# Fitting a nanobody to a Methanosphaera protein

One glutamate stands out at this largely helical site, ringed by nanobody side chains from both loops and framework. It belongs to a carboxymuconolactone decarboxylase-like domain-containing protein from an unclassified Methanosphaera.

The target sequence, possibly one domain of the protein: MAKSKFMSSYMDVLKNDYPELYKMLVQMNDEVYNPEVLDEKTLKLVAVALVAGTNDGTSIKMQMQNAINEYGITKDEIMDVLRMVLLINGKPAFTKSVGILSSL

The starting nanobody: QVKLEESGGGLVQAGRSLRLSCAASEHTENVFRMGWFRQAPGKERESVAVISLYSDRTSYADSVKGRFTISRDNAKKTLYLQMNSLKPEDTAVYYCAAKEDIFRDYLSWGQGTQVTVSS

This is the structural model for those sequences.
Amino acid sequence: MAKSKFMSSYMDVLKNDYPELYKMLVQMNDEVYNPEVLDEKTLKLVAVALVAGTNDGTSIKMQMQNAINEYGITKDEIMDVLRMVLLINGKPAFTKSVGILSSL
Amino acid sequence: QVKLEESGGGLVQAGRSLRLSCAASEHTENVFRMGWFRQAPGKERESVAVISLYSDRTSYADSVKGRFTISRDNAKKTLYLQMNSLKPEDTAVYYCAAKEDIFRDYLSWGQGTQVTVSS
């Protein structure tokens, strides 16, 4: 696999250079999405809220796409989550996340 | 990226069964989650069933629970979807998909196989 001089993919680094750490992250992901009480769809909505608060556009888009694509979460359901992001994290996080959602 | 190829689609009467297969090749060691998705004409693509290749934990859309079963054969690197008690609303193109990156959505997709359920 070719890498850019500035390492344009975080997953290439983990998969190629730290494969045992990557395997641990896969295991952690699988365990977290197998909850004791809540359902997996609810946890995915929480994941969307958490990444919206980071203001990282790439992570926001990825979580929203997976929520819609794999979990059948609607844009209206995501808007309910983003209204909470507005209350807790403020306007910049909300505005960016709504813009990303509108582009999906 | 993993290469995926679906097979087993066709025309079938309501109430009957069909089994879809998805052969995975190239870079299969990177895949940790696979699934079946479907898209009916004029509708959005939707998740049908997914399976973790680490734990074999499965998840199903409500519309197919109790009727469809996802499974895999690790030796053959093949994913299956057993579709029982088929209904006309199950008519769609069915896609196999693979997830190779826990931080990204499904990026590897098959070409799709048509399933048509007649009443």

Numbering is sequential along each chain, with no antibody scheme. That glutamate is the target's Glu70, and nearby lie Asp30, Glu40 and a greasy patch around Leu25 and Val26. Every structure here is computed, and each gain, loss or tie is likewise an estimate, not a measurement.

Each trial alters the current lead, initially the starting nanobody, and is compared with it.

## Trial 1: F103N

What happens when Phe103 in CDR3 becomes asparagine?

Prediction: The two designs rank about level, so the lead is unchanged. The ring rests against target Met11, whereas asparagine hydrogen-bonds to target Tyr10 and, through its backbone, to Gln63. The polar contacts may offset the lost packing.

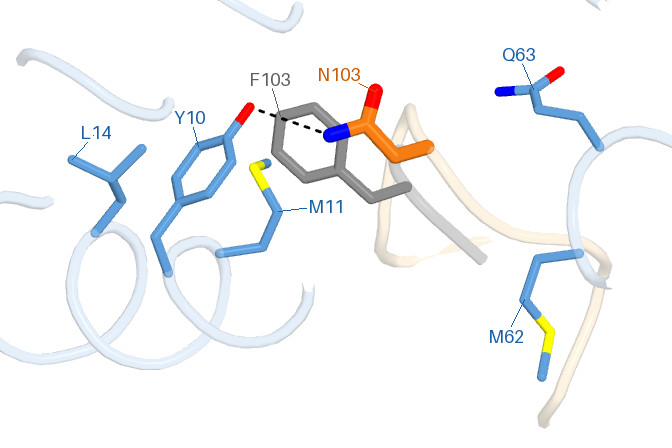
F103N near target Tyr10, Met11 and Gln63, with the old side chain gray, the new one orange and target residues blue. Dashes in these pictures mark polar contacts in a single prediction; the text counts only contacts that most of the models share.

## Trial 2: N30D

How does aspartate compare with Asn30 in CDR1?

Prediction: N30D is a better predicted binder and becomes the current lead. The asparagine has no consistent partner, while aspartate just reaches target Lys15, so charge attraction may help. Binder Arg57 also gains a hydrogen bond to the backbone of target Asp30, though binder Asp101 stops packing against target Met11.

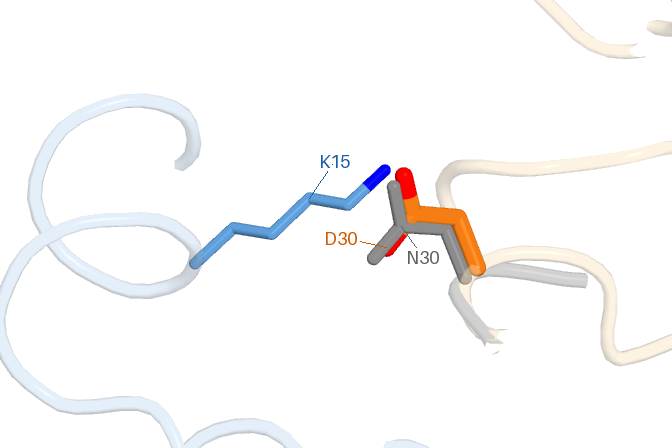
N30D beside target Lys15.

## Trial 3: R57K

Can lysine stand in for Arg57 in CDR2?

Prediction: R57K scores far below the lead. Arginine binds target Asp30 through both a salt bridge and a backbone hydrogen bond. Lysine instead engages target Glu40 and the Tyr33 backbone, while binder Arg33 loses its own bridge to Glu40. Arginine's broad, multi-donor tip seems to matter beyond its charge.

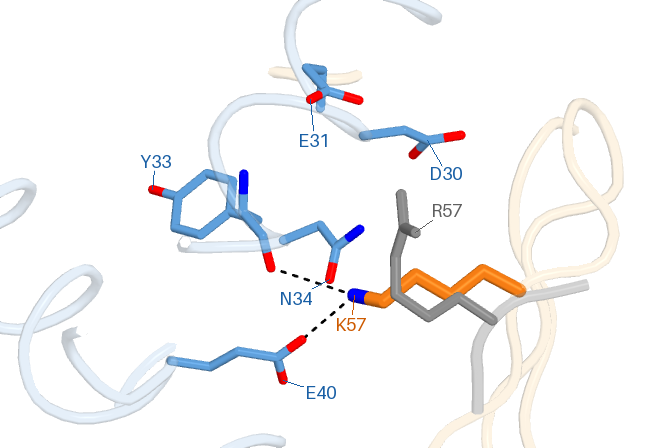
R57K with target Asp30, Tyr33, Asn34 and Glu40.

## Trial 4: D105S

What follows from shortening CDR3's Asp105 to serine?

Prediction: Predicted affinity is much lower, and the complex cannot be modelled reliably. Aspartate lies against target Gln65 and Asn66 and hydrogen-bonds to Asn66 and Asn69. Serine probably lacks the reach and acceptor atoms to maintain that network.

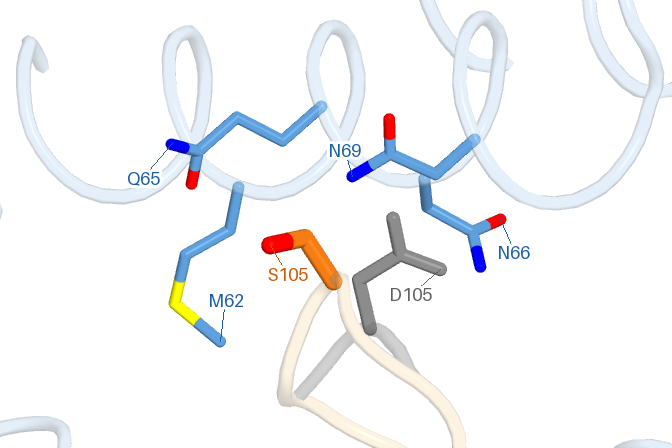
D105S near target Gln65, Asn66 and Asn69.

## Trial 5: S55R and I102V

How do arginine at CDR2 position 55 and valine at CDR3 position 102 fare together?

Prediction: The pair ranks lower. Ser55's hydrogen bond to target Asp30 gives way to a salt bridge with Glu31. Ile102 nestles against target Tyr22, Leu25 and Val26, whereas the smaller valine touches Val26 and Asn29 and loses the backbone hydrogen bond to Tyr22. Either substitution could be responsible.

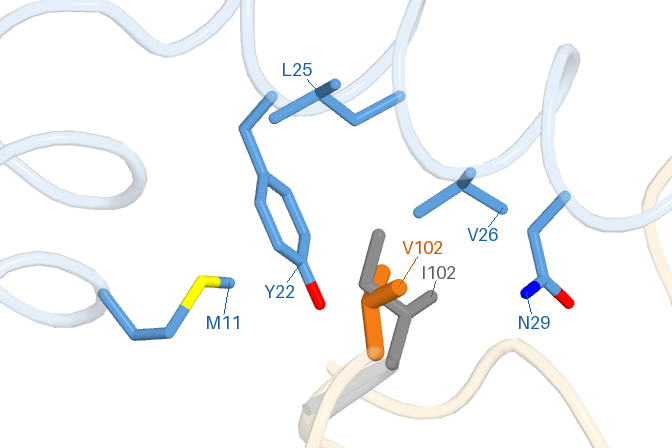
I102V among target Tyr22, Leu25, Val26 and Asn29.

## Trial 6: K99A

What if CDR3's Lys99 is trimmed to alanine?

Prediction: The predicted effect is strongly negative, with no dependable docking arrangement. Lysine only grazes target Asn66 and Glu70, so direct contacts hardly explain the drop. It may supply useful charge near Glu70 or support the loop's shape.

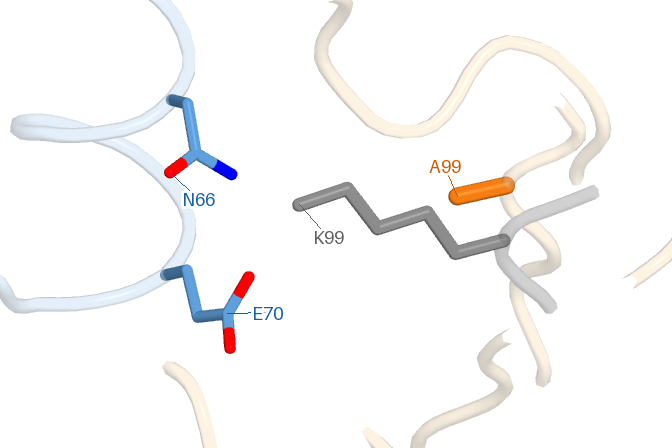
K99A near target Asn66 and Glu70.

## Trial 7: S55E

Does glutamate suit position 55 in CDR2?

Prediction: S55E is a poorer predicted binder. Serine's hydrogen bond to target Asp30 disappears, and glutamate merely brushes target Gln27. Salt bridges from binder Arg33 to Glu40 and Arg57 to Asp30 go too. A longer, acidic side chain plausibly fits badly beside this acidic patch.

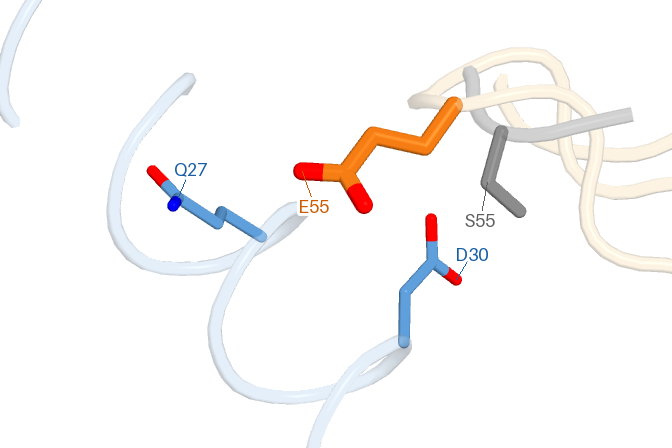
S55E with target Gln27 and Asp30.

## Trial 8: K99R and D101N

What comes of pairing these CDR3 substitutions, lysine to arginine and aspartate to asparagine?

Prediction: The pair scores above the current lead and replaces it. Arg99 keeps lysine's glancing contacts and also skims target Met62. Asp101 only brushes target Lys15 and Tyr22, but Asn101 hydrogen-bonds to Asp12, which an aspartate would tend to repel.

Meanwhile, binder Asp30 forms a salt bridge with target Lys15, and binder Phe103 settles against target Tyr22. Neither substitution can be credited alone.

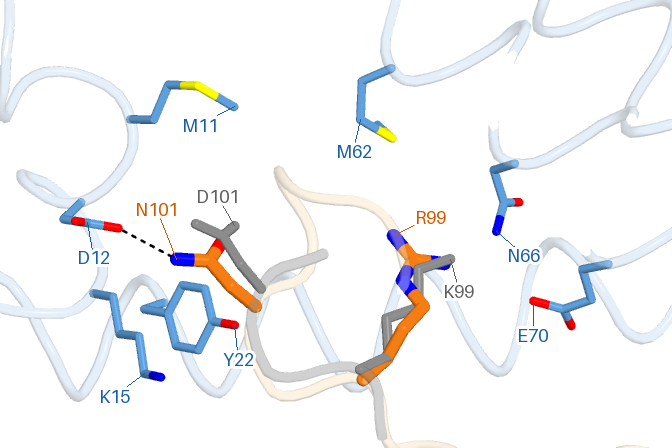
K99R and D101N with target Asp12, Lys15, Tyr22, Met62, Asn66 and Glu70.

## Trial 9: D105S

How does serine at 105 fare in this updated CDR3?

Prediction: It ranks far lower here too. Serine packs against target Met62, Gln65 and Asn66 and hydrogen-bonds to Gln65, but aspartate's bonds to Asn66 and Asn69 are gone. That suggests those particular bonds are hard to replace.

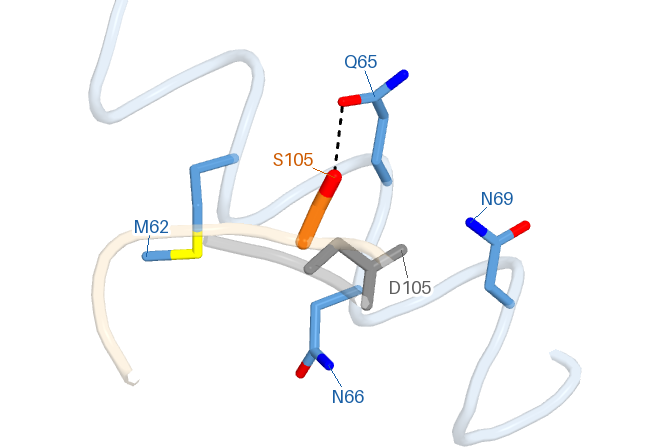
D105S with target Met62, Gln65, Asn66 and Asn69.

## Trial 10: V50N and F103L

What about asparagine for Val50 in CDR2, with leucine for Phe103 in CDR3?

Prediction: This is a much poorer predicted binder, and its placement is uncertain. In the lead, Val50 presses against target Glu70, and Phe103 against Leu14 and Tyr22. Making one polar and shrinking the other could disturb both patches, but their effects cannot be separated.

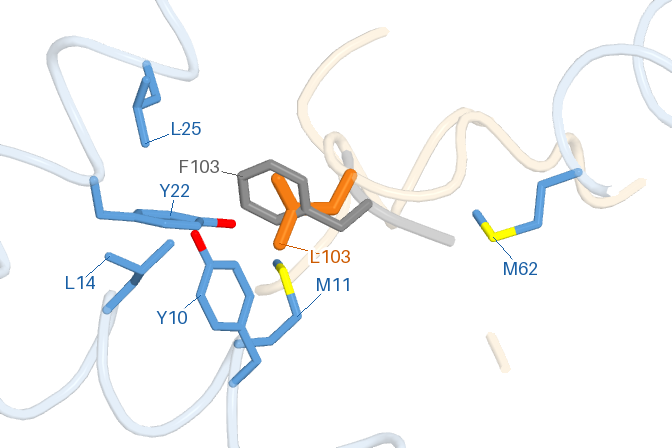
F103L near target Leu14, Tyr22 and Leu25.

## Trial 11: Y106K

How does lysine compare with Tyr106 in CDR3?

Prediction: Y106K scores far below the lead and yields no trustworthy complex. Tyrosine both packs against target Glu70 and hydrogen-bonds to it. A flexible, positively charged chain apparently cannot replace that rigid ring and hydroxyl.

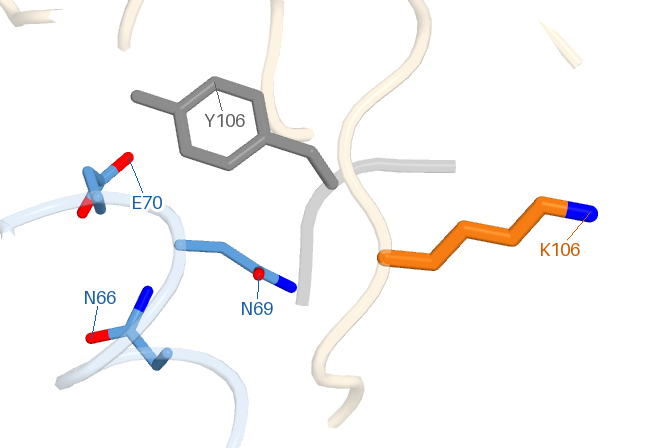
Y106K near target Asn66, Asn69 and Glu70.

## Trial 12: F103N

What does asparagine at 103 do in the current lead?

Prediction: This time the predicted effect is strongly negative, and no reliable binding mode emerges. In trial 1, Phe103 lay against target Met11, but it now packs against Leu14 and Tyr22. The ring seems to have acquired a role that a small polar group cannot fill, so a tolerated substitution need not stay tolerated.

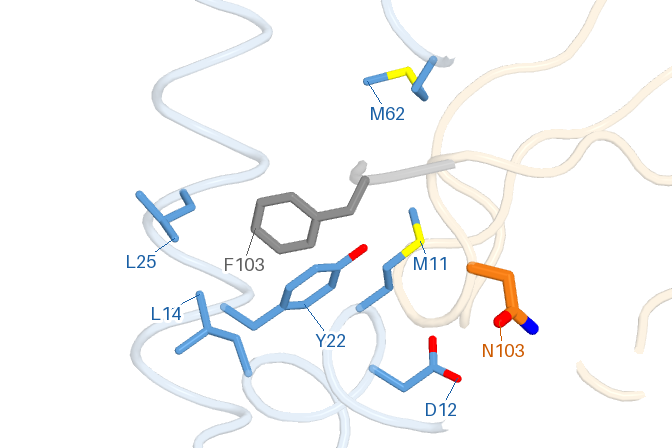
F103N laid onto the earlier design's pose, near target Met11, Leu14 and Tyr22.

## Trial 13: F32L

Can leucine take over from Phe32 in CDR1?

Prediction: Predicted affinity is far lower. Both side chains touch target Val26, but other contacts shift. Binder Asp30's packing and Glu100's backbone hydrogen bond with target Lys15 vanish, and binder Asp105 sits close to the like-charged target Glu70. The ring may help position the surrounding loops.

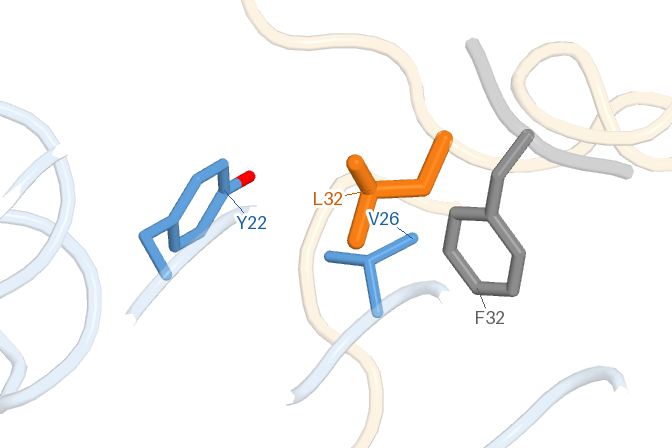
F32L beside target Tyr22 and Val26.

## Trial 14: S55R

What does arginine at 55 do on its own?

Prediction: S55R ranks far lower. It again trades the hydrogen bond with target Asp30 for a bridge to Glu31. Despite new contacts elsewhere, binder Ser47 and Val50 stop packing against target Glu70, and Asp105 loses a hydrogen bond to target Asn66. With long side chains of either charge faring poorly, serine's small size and hydroxyl look like the better fit.

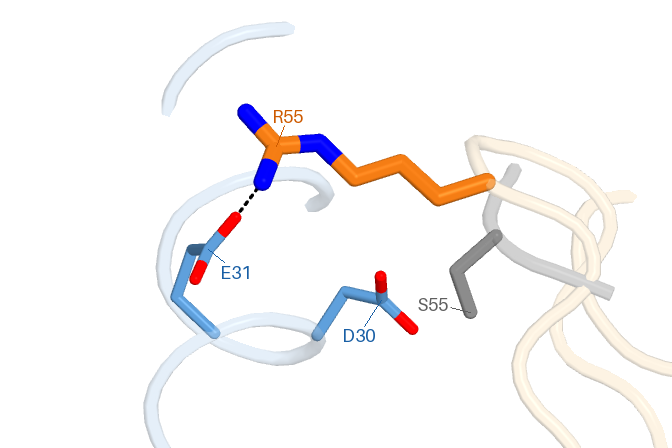
S55R with target Asp30 and Glu31.

## Trial 15: R99L

How does leucine compare with Arg99 in CDR3?

Prediction: R99L scores below the lead. Arginine's light contacts with target Met62, Asn66 and Glu70 fade, and binder Arg33 loses its bridge to target Glu40. Together with the alanine result, this suggests a preference for a long, positive side chain.

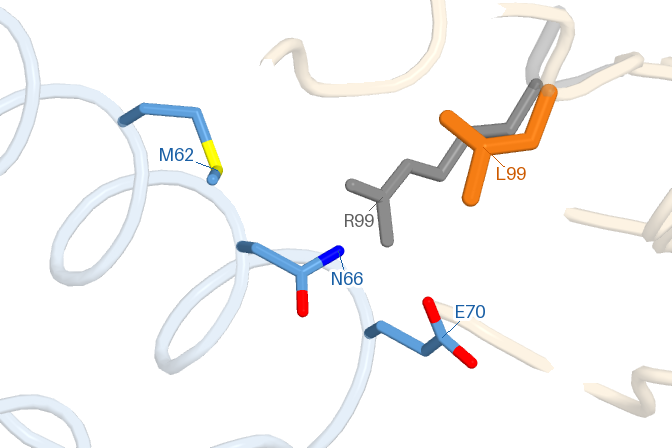
R99L near target Met62, Asn66 and Glu70.

## Trial 16: Y54P

What happens when proline replaces Tyr54 in CDR2?

Prediction: The predicted effect is positive, making Y54P the current lead. Tyrosine leans on target Val26 and Gln27, while proline makes no lasting contact, and binder Arg57 loses its hydrogen bond to the backbone of target Asp30. The contacts do not explain the gain, though proline might stiffen the loop in a useful shape.

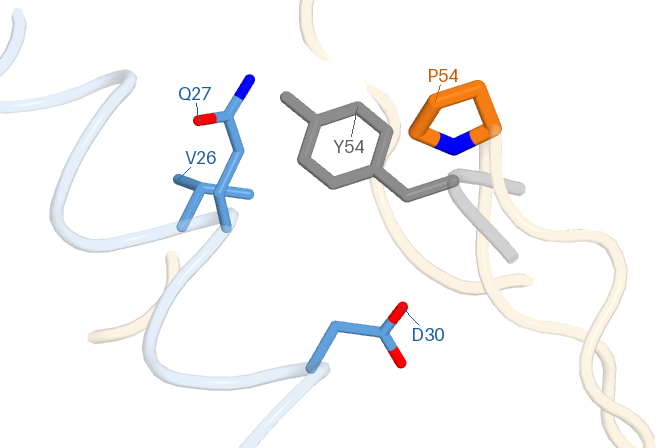
Y54P near target Val26, Gln27 and Asp30.

## Trial 17: Y106R

Can arginine fill the place of Tyr106 in CDR3?

Prediction: Y106R is a far poorer predicted binder. Tyrosine's grip on target Glu70 is lost, and arginine finds no steady partner. Binder Ser47 also releases Glu70, and Ser52 loses its hydrogen bond to target Asp30. As with lysine, opposite charge seems no substitute for fit.

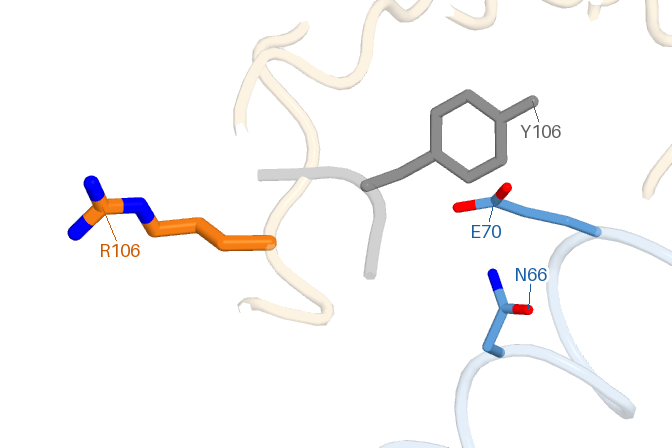
Y106R near target Asn66 and Glu70.

## The resulting nanobody

The best design overall comes from trial 16 and carries N30D, Y54P, K99R and D101N. It ranks far higher than the starting nanobody, and its interface is modelled with confidence.

Final sequence: QVKLEESGGGLVQAGRSLRLSCAASEHTEDVFRMGWFRQAPGKERESVAVISLPSDRTSYADSVKGRFTISRDNAKKTLYLQMNSLKPEDTAVYYCAARENIFRDYLSWGQGTQVTVSS

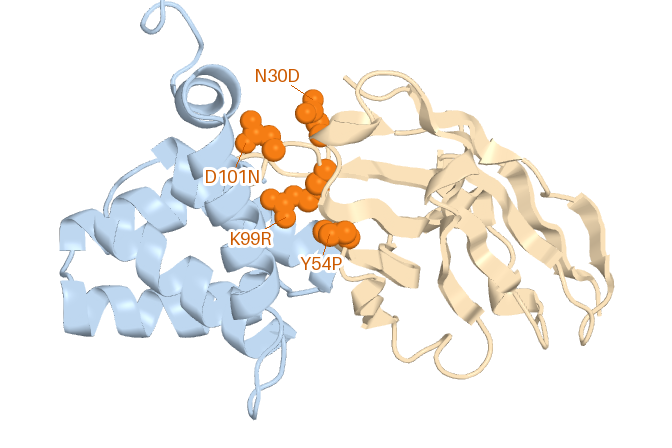
The final complex, with the target pale blue, the binder pale orange and side chains that differ from the start as orange spheres.

## What this target wants

Around target Glu70, the predictions favor a close-fitting surround of binder Arg33, Ser47, Val50 and especially Tyr106, with a long, positive side chain at 99. Next door, binder Asp105 supplies hydrogen bonds to target Asn66 and Asn69.

At target Asp30, they favor arginine at binder position 57 and a small hydroxyl at 55, alongside Ser52. Proline is preferred to tyrosine at 54, perhaps for loop shape.

Across target Leu14, Tyr22, Leu25 and Val26, the favored design keeps aromatic rings at binder positions 32 and 103, plus Ile102. At the edge, binder Asp30 complements target Lys15, and binder Asn101 meets target Asp12, although that asparagine is only tested together with Arg99.

The predictions argue against shrinking those rings, shortening Asp105, swapping Arg57 for lysine, removing the charge at 99, or placing long, charged side chains at 55 or 106. Even beside the target's acidic residues, positive charge appears useful only where the side chain also fits.